The target was a recombinase domain-containing protein from Rhodobacter.

Target sequence: MDSPLRIIGFYWTLPVPWRGFTRLPGGIDEAAAASRSIRYQRERVWRWAKDEGGQVVAEEAFLETRADRGTSAILPEVERLLAKAEAMGATLAVVNFAESFHWRPHASLWGRLQAAPRVMALDPVPVLIDGQIFDPVTHFRAWGEMAAAHTALKPKAKAEMAARIRRMKDTGASYAEIAKALNAEGVTTPGGKPWRADNLRKLLAAL

Starting nanobody, numbered sequentially along the chain: EVQLVESGGGLVQAGGSLRLSCVASGISSSSYAMAWYRQPPGNERDWVATILRSSSKYADSVKGRFTVSRDNAKNTLYLQMNSLEPEDTATYYCWDLQRKIWGQGTLVTVSS

Folding the sequences together gives this model.
Amino acid sequence: MDSPLRIIGFYWTLPVPWRGFTRLPGGIDEAAAASRSIRYQRERVWRWAKDEGGQVVAEEAFLETRADRGTSAILPEVERLLAKAEAMGATLAVVNFAESFHWRPHASLWGRLQAAPRVMALDPVPVLIDGQIFDPVTHFRAWGEMAAAHTALKPKAKAEMAARIRRMKDTGASYAEIAKALNAEGVTTPGGKPWRADNLRKLLAAL
Amino acid sequence: EVQLVESGGGLVQAGGSLRLSCVASGISSSSYAMAWYRQPPGNERDWVATILRSSSKYADSVKGRFTVSRDNAKNTLYLQMNSLEPEDTATYYCWDLQRKIWGQGTLVTVSS
């Protein structure tokens, strides 16, 4: 072999809005620190690269636009990375989770990558991270249970907030005064956004 | 200068097998990343398989029937083609993904 295989690692994850995870840091080290999923994918790709006698020459991470599925929003980044891989004579390495979990397969991503000659799909095997075995099956099952629990609690949290807002309204406060008070306390909507007079009014009207 | 030379093509009946070879010359070794493509008569060149040091990937149309392999000591890439079908009729090319070099091709004709 005249030169080592050049590898681009590509990682992606879903946002977790109920935990405030809706943005990725710009640097790959910081993104891996912010996301166990990205950290896992990086470790998986780097270990595969070592086994192939290859060199990781670039890394990119993508945060999806929906919390529950992969979307076509990833495709512009994928096209850019495929062009970069072509220019560098590199292989694009991507972990494929679709077969291992009850997630919706990332149809947009794998529809594009399935036949791409420079793409290697890596199976999501357990890896050692910080002295502990990370098992993606266990991790994604636990994440799925947490997401389902959050969805099931959402109507209760809405009802509790509506009751609090109604009690404040019964004291004669305007919706603008209530929004100001809640925001000053750091109390947000169930979706994590600041209160406004219009969304308070809408919440009570929906009851 | 670096050249890739395919061989092993020919005429075979449906259900039969062929093994194609691709030998790199003009250097001491082939690249890490190599691929097979094919061009059916009157059509565009289609990707068939990619092989790295140990990892490989196949187009859906050939999975389970074709196997790509390499012999680093002989500087040779192989494509074992089993259960051949008439739609596998094409000129087969090897491709060096790192150097971006095509071979000259070898014709495979599968008769029914």

All structures and binding effects here are computed estimates, which only experiments could confirm.

## Leu97 to Phe

The first mutant changed Leu97, in the binder's CDR3, to Phe. The leucine packed against the target's Arg118 and hydrogen-bonded to it through its own backbone. The substitution was predicted to be very harmful. No reliable binding pose emerged, perhaps because the ring fitted poorly beside Arg118.

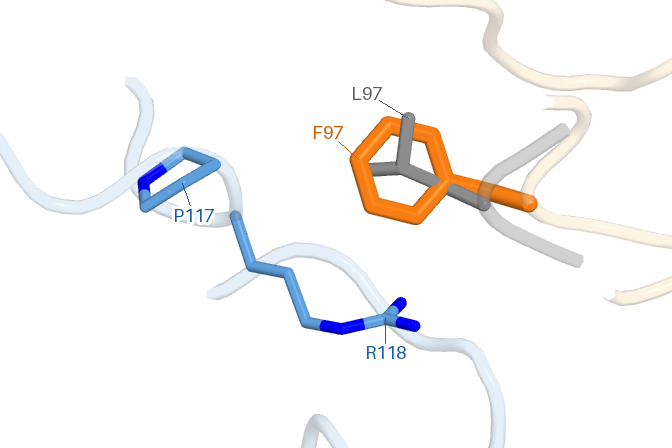
Leu97 to Phe is overlaid on the earlier pose near target Pro117 and Arg118, with the old side chain gray, the new one orange and target residues blue. Each close-up shows one of several predicted models, with close polar atoms joined by dashes; the text follows the consensus of the predictions, so the two can differ.

## Lys100 to Gln

Also in CDR3, Lys100, which hydrogen-bonded to the backbone of target Glu86, became Gln. This was predicted to destabilize the complex greatly, and the binder's placement became uncertain. Shorter, neutral glutamine may have been a poor partner for that backbone carbonyl.

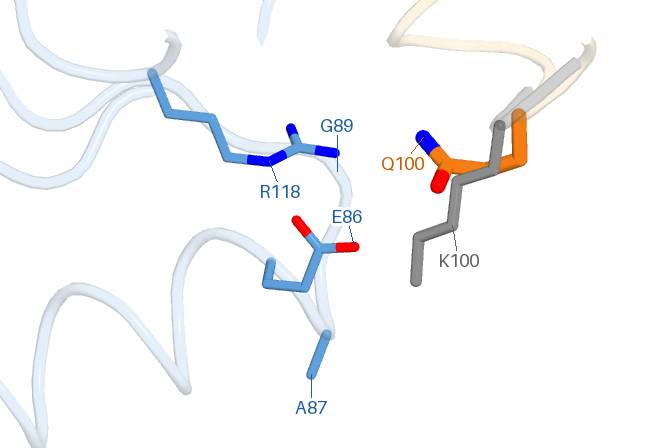
Lys100 to Gln is overlaid on the earlier pose near target Glu86 and Ala87.

## Ser54 to Arg

Ser54 in CDR2, which hydrogen-bonded to target Glu52 through both side chain and backbone, became Arg. The mutant was predicted to stabilize the complex greatly and became the working design. Only the backbone bond remained, and binder Arg99 lost its salt bridge to target Asp2. The contacts did not explain the gain, but a positive charge plausibly suited the target's acidic Asp51 and Glu52.

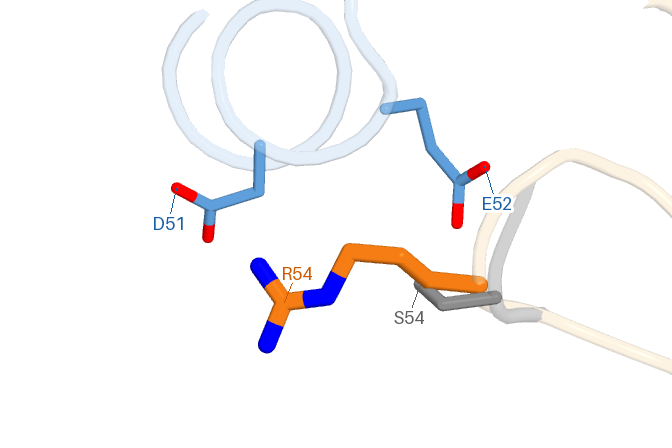
Ser54 to Arg is shown beside target Asp51 and Glu52.

## Ile27 to Phe and Tyr32 to His

In CDR1, Ile27 became Phe and Tyr32 became His. Neither old residue touched the target consistently in the working design. Together the substitutions were predicted to be helpful, and both were carried forward. Phe27 grazed target Asp2, His32 packed against it, and binder Arg99 regained its salt bridge. A better hold on the target's N-terminus was a possible reason.

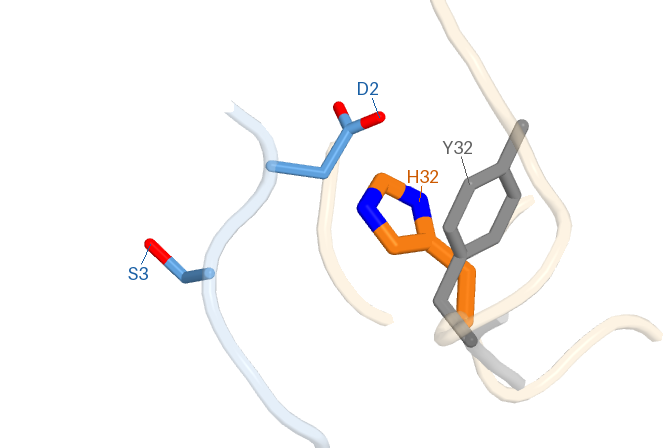
Tyr32 to His is shown near target Asp2 and Ser3.

## Ser31 to Asn and Arg99 to Tyr

This mutant paired Ser31 to Asn in CDR1 with Arg99 to Tyr in CDR3. The serine brushed target Ser3, Pro4 and Leu5, while the arginine formed the salt bridge to Asp2. The combination was predicted to be harmful. Both new residues made only glancing contacts, and binder His32 no longer packed on Asp2. Losing the charge pair may have mattered, though either substitution could have been responsible.

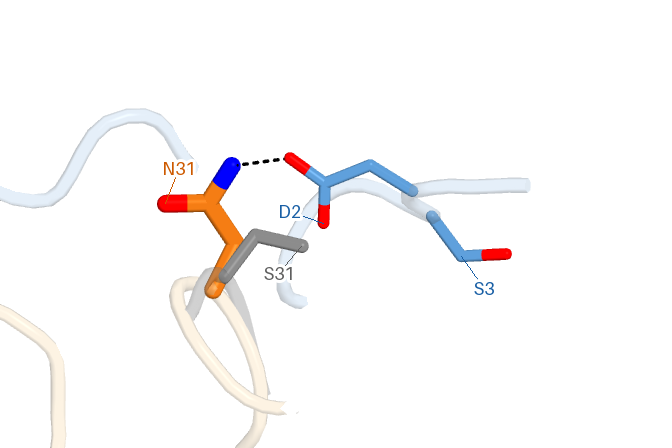
Ser31 to Asn is shown near target Asp2 and Ser3.

## Arg53 to Pro

Arg53 in CDR2 packed against target Glu52 and made a backbone hydrogen bond to it. Replacing it with Pro was predicted to be severely harmful, leaving no dependable pose. Proline lacks both the charge and the backbone NH, and it may also have distorted the loop.

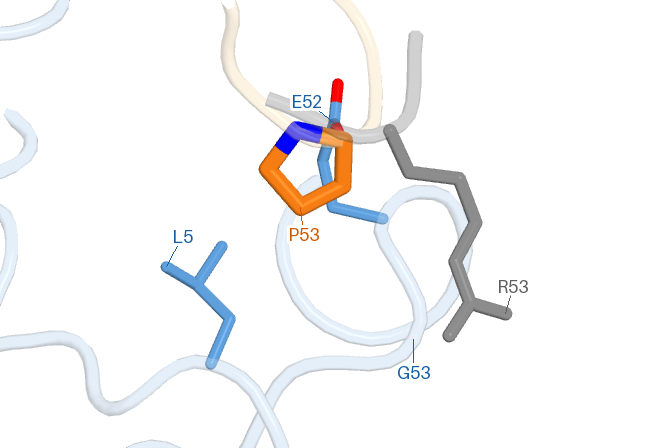
Arg53 to Pro is overlaid on the earlier pose near target Glu52 and Gly53.

## His32 to Tyr and Arg54 to Ser

Two binder positions reverted, His32 to Tyr and Arg54 to Ser. The histidine packed on target Asp2, and the arginine by now hydrogen-bonded to the backbone of Asp51 while also bonding to and packing on Glu52. The pair was predicted to destabilize the complex strongly. Tyr32 spread across target residues Asp2 to Leu5, and Ser54 bonded to Glu52, but binder Leu52 lost its packing on Glu52 and Arg99 its salt bridge. Removing the charge at 54 probably contributed, given its earlier benefit.

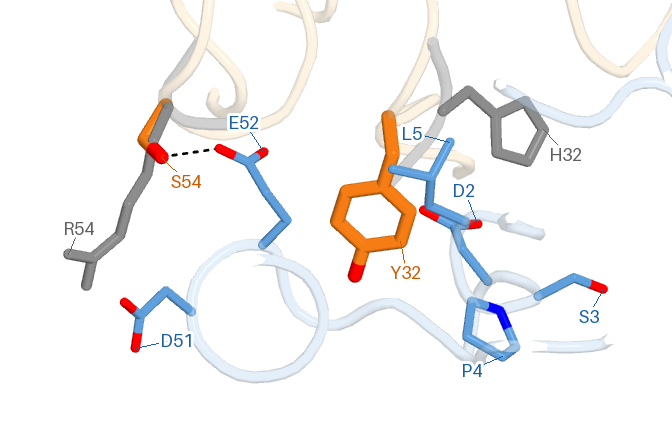
His32 to Tyr and Arg54 to Ser are shown with target Asp2 through Leu5, Asp51 and Glu52.

## Ser28 to Ala and Ala33 to Asn

Ser28, whose backbone hydrogen-bonded to target Asp2, became Ala, and Ala33, which lay lightly against target Leu5 and Thr91, became Asn. This CDR1 mutant was predicted to be very harmful and could not be placed with confidence. Asparagine may have crowded those neighbors, but the two effects could not be separated.

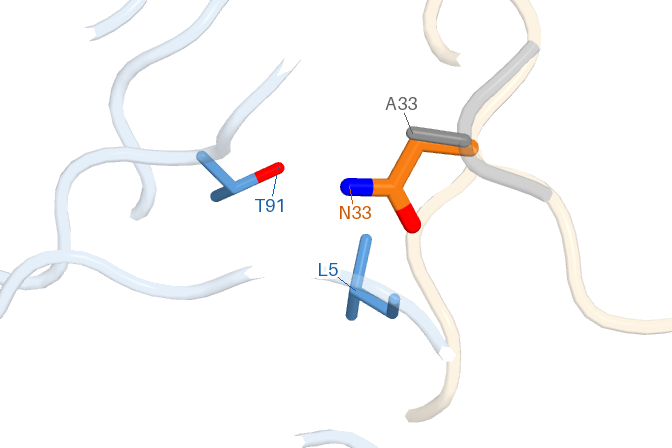
Ala33 to Asn is overlaid on the earlier pose near target Leu5 and Thr91.

## Arg54 to Tyr

Next, the binder's Arg54, which contacted target Asp51 and Glu52, became Tyr. A large destabilization of the complex was predicted, with no trustworthy pose. A bulky, neutral ring was presumably no replacement for a flexible, positive side chain at this acidic patch.

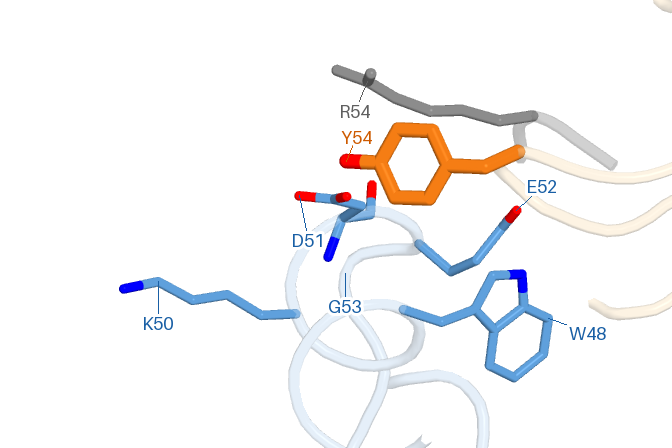
Arg54 to Tyr is overlaid on the earlier pose near target Asp51 and Glu52.

## Arg53 to Asn

Binder Arg53, lying against target Glu52, was changed to Asn. This was predicted to be highly harmful, and the pose was poorly defined. Asparagine keeps the backbone NH that proline lacks, so arginine's length or charge seemed to matter in itself.

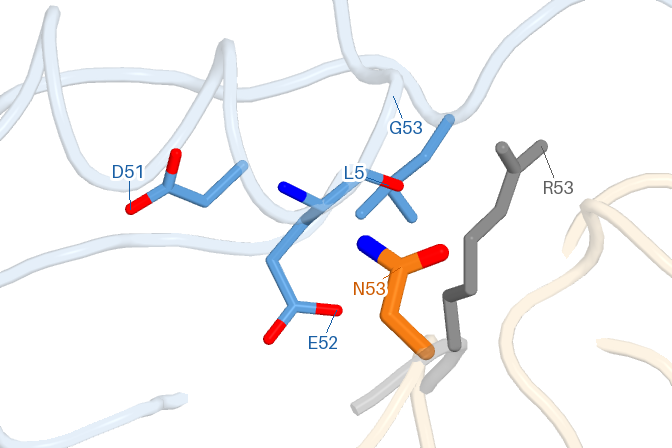
Arg53 to Asn is overlaid on the earlier pose near target Asp51 and Glu52.

## Phe27 to Ser

Phe27 in CDR1, which only grazed target Asp2, became Ser. The substitution was predicted to be harmless but offered no gain, so the working design kept Phe. Ser27 made no lasting contact, while binder Ser29 gained a hydrogen bond to Asp2. The ring appeared dispensable, hinting that His32 had mattered more in their joint mutant.

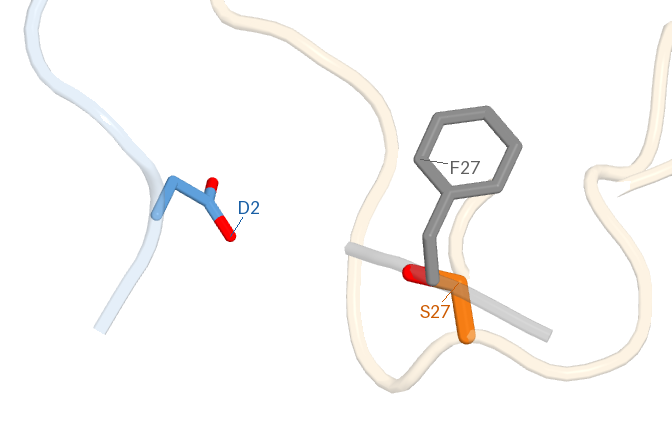
Phe27 to Ser is shown near target Asp2.

## Ser55 to Thr

Ser55 in CDR2 hydrogen-bonded to target Trp48 and Glu52, with a further bond from its backbone to Glu52. Changing it to Thr was predicted to destabilize the complex sharply. No convincing pose remained. Since threonine retains the hydroxyl, its extra methyl group probably did not fit.

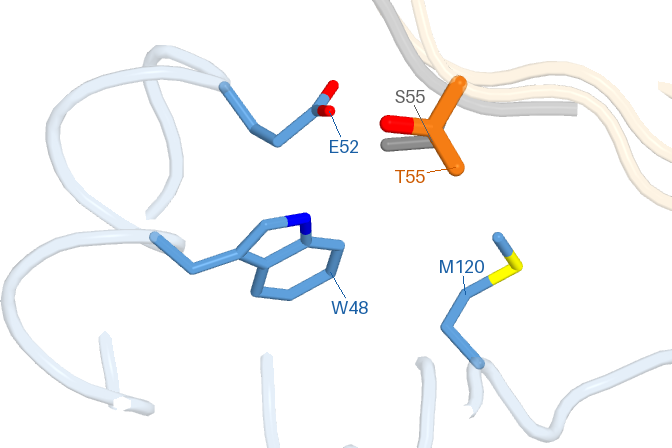
Ser55 to Thr is overlaid on the earlier pose near target Trp48 and Glu52.

## Ser55 to Glu

The same binder serine, bonded to target Trp48 and Glu52, then became Glu. The mutant was predicted to be very harmful and gave no settled pose. Extra bulk was again a likely cause, perhaps compounded by repulsion from Glu52.

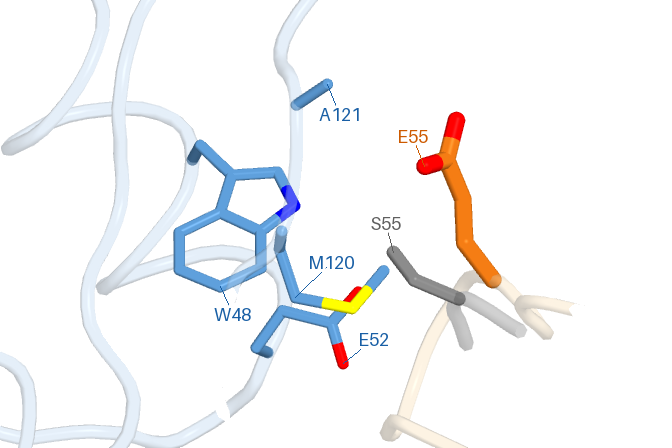
Ser55 to Glu is overlaid on the earlier pose near target Trp48 and Glu52.

## Ser28 to Asp and Leu52 to Met

Binder Ser28, with its backbone bond to target Asp2, became Asp, and Leu52 in CDR2 became Met. The leucine packed among target Leu5, Trp48, Glu52 and Met120. Together they were predicted to be strongly harmful. Asp28 kept the backbone bond, and Met52 merely traded contact with Glu52 for Thr91, so the contacts explained little. Repulsion from Asp2 or a poorer fit of methionine could have contributed.

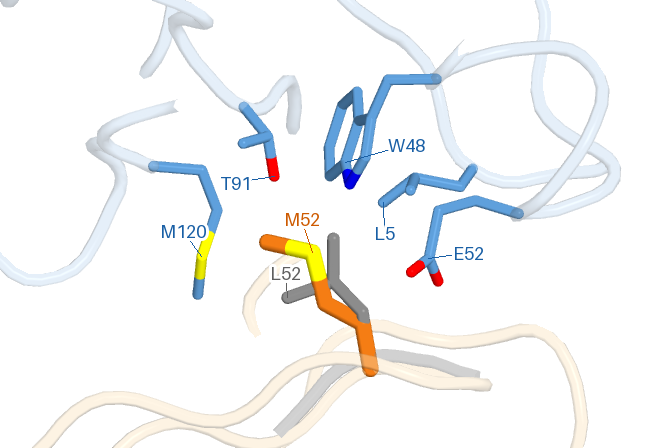
Leu52 to Met is shown among target Leu5, Trp48, Glu52, Thr91 and Met120.

## Leu97 to Val

Binder Leu97, which packed on and hydrogen-bonded to target Arg118, was shortened to Val. This was predicted to destabilize the complex. Valine only skimmed target Gly89 and Arg118 and lost the backbone bond, although binder Gln98 gained a bond to the backbone of target Ser3. With Phe also disfavored, leucine's size and shape seemed well matched here.

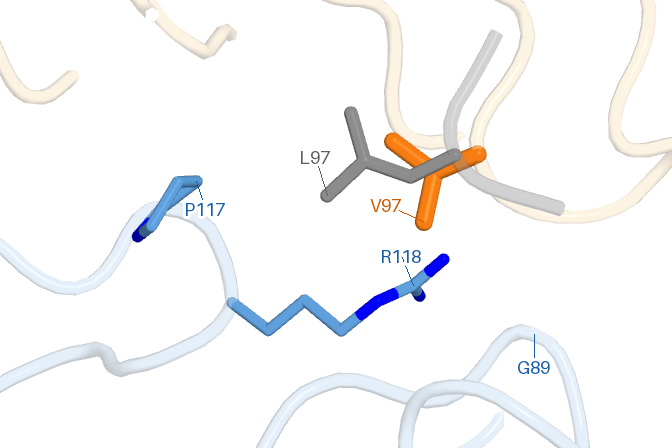
Leu97 to Val is shown near target Gly89, Pro117 and Arg118.

## Leu52 to Tyr

The binder's Leu52, nestled among target Leu5, Trp48, Glu52 and Met120, became Tyr. The change was predicted to be severely harmful, and no pose was well supported. This mostly hydrophobic site probably had little room for a hydroxyl-bearing ring.

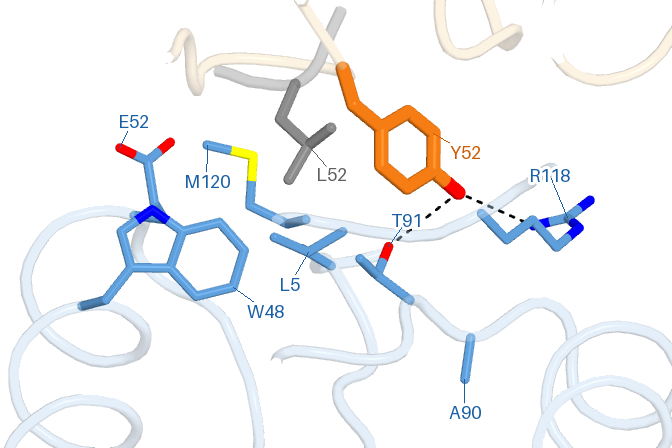
Leu52 to Tyr is shown with target Leu5, Trp48, Glu52 and Met120.

## Ser31 to Ala

Ser31 in CDR1, in light contact with target Ser3, Pro4 and Leu5, became Ala. Removing the hydroxyl was predicted to be harmful. Alanine kept those contacts, but binder Lys57 lost its bond to the backbone of target Gln114. The local contacts offered no clear explanation.

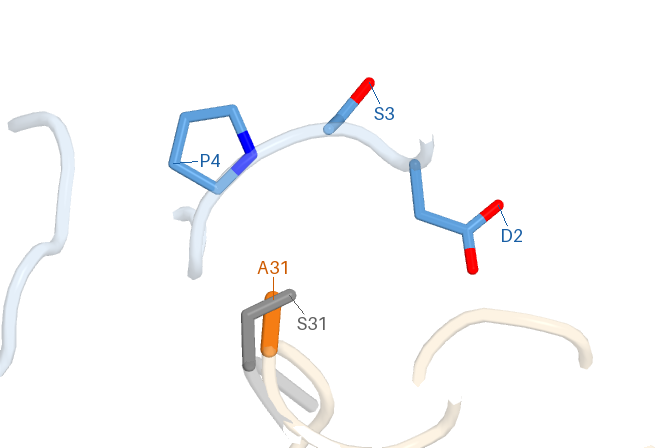
Ser31 to Ala is shown near target Asp2, Ser3 and Pro4.

## Arg54 to Lys

Binder Arg54, hydrogen-bonded to target Asp51 and Glu52, became Lys. The mutant was predicted to stabilize the complex and became the working design. Lysine packed against Asp51 instead of bonding to it, and kept the backbone bond to Glu52. Retaining the positive charge fitted the pattern at this position, though the contacts did not reveal why lysine outdid arginine.

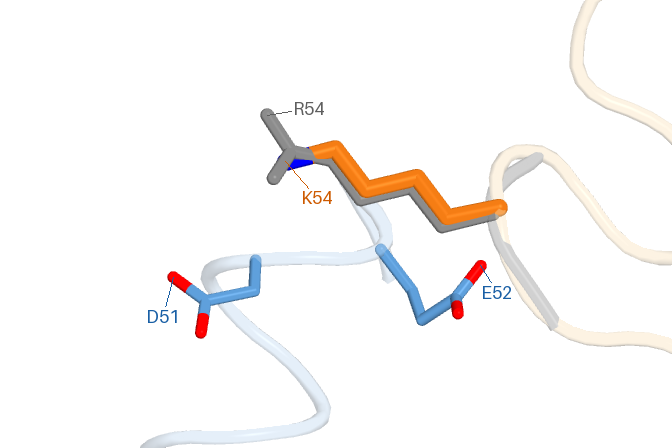
Arg54 to Lys is shown beside target Asp51 and Glu52.

## What the target wanted from a binder

The Lys54 mutant was the best design overall, carrying Ile27 to Phe, Tyr32 to His and Ser54 to Lys. It was predicted to bind far better than the starting nanobody, with a confidently modelled interface.

Final sequence: EVQLVESGGGLVQAGGSLRLSCVASGFSSSSHAMAWYRQPPGNERDWVATILRKSSKYADSVKGRFTVSRDNAKNTLYLQMNSLEPEDTATYYCWDLQRKIWGQGTLVTVSS

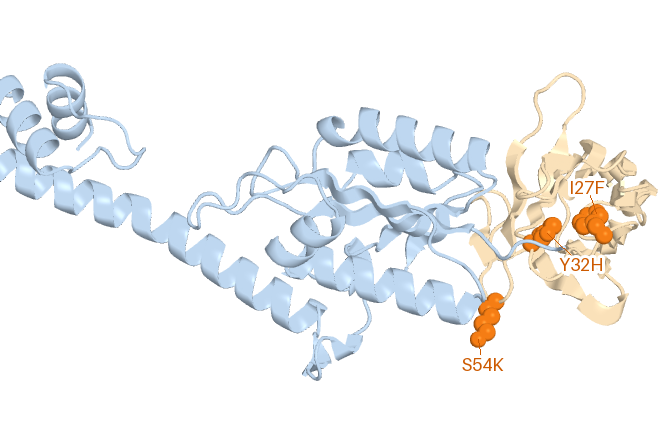
The final complex is shown with the target pale blue, the binder pale orange and the substituted side chains as orange spheres.

The predictions favored a CDR2 matched to the target's Asp51 and Glu52, with long, positive side chains at binder positions 53 (Arg) and 54 (Lys, then Arg). Beside these, they favored a small serine at 55 to bond with target Trp48 and Glu52, and leucine at 52 against Leu5, Trp48 and Met120. In CDR3, they favored Leu97 against target Arg118 and Lys100 reaching the backbone of Glu86 and Ala87.

Near the target's N-terminus, binder Ser31 was preferred and finally bonded to the backbone of Ser3. Position 27 tolerated Phe or Ser, and the benefit of His32 was never isolated. Binder Tyr37, Trp47, Thr50, Lys57 and Asp60 held the target's Leu113 to Met120 stretch but were never varied.

The predictions argued against aromatic rings at 52, 54 and 97, larger residues at 55, shortening Leu97, and neutral replacements at 53, 54 or 100.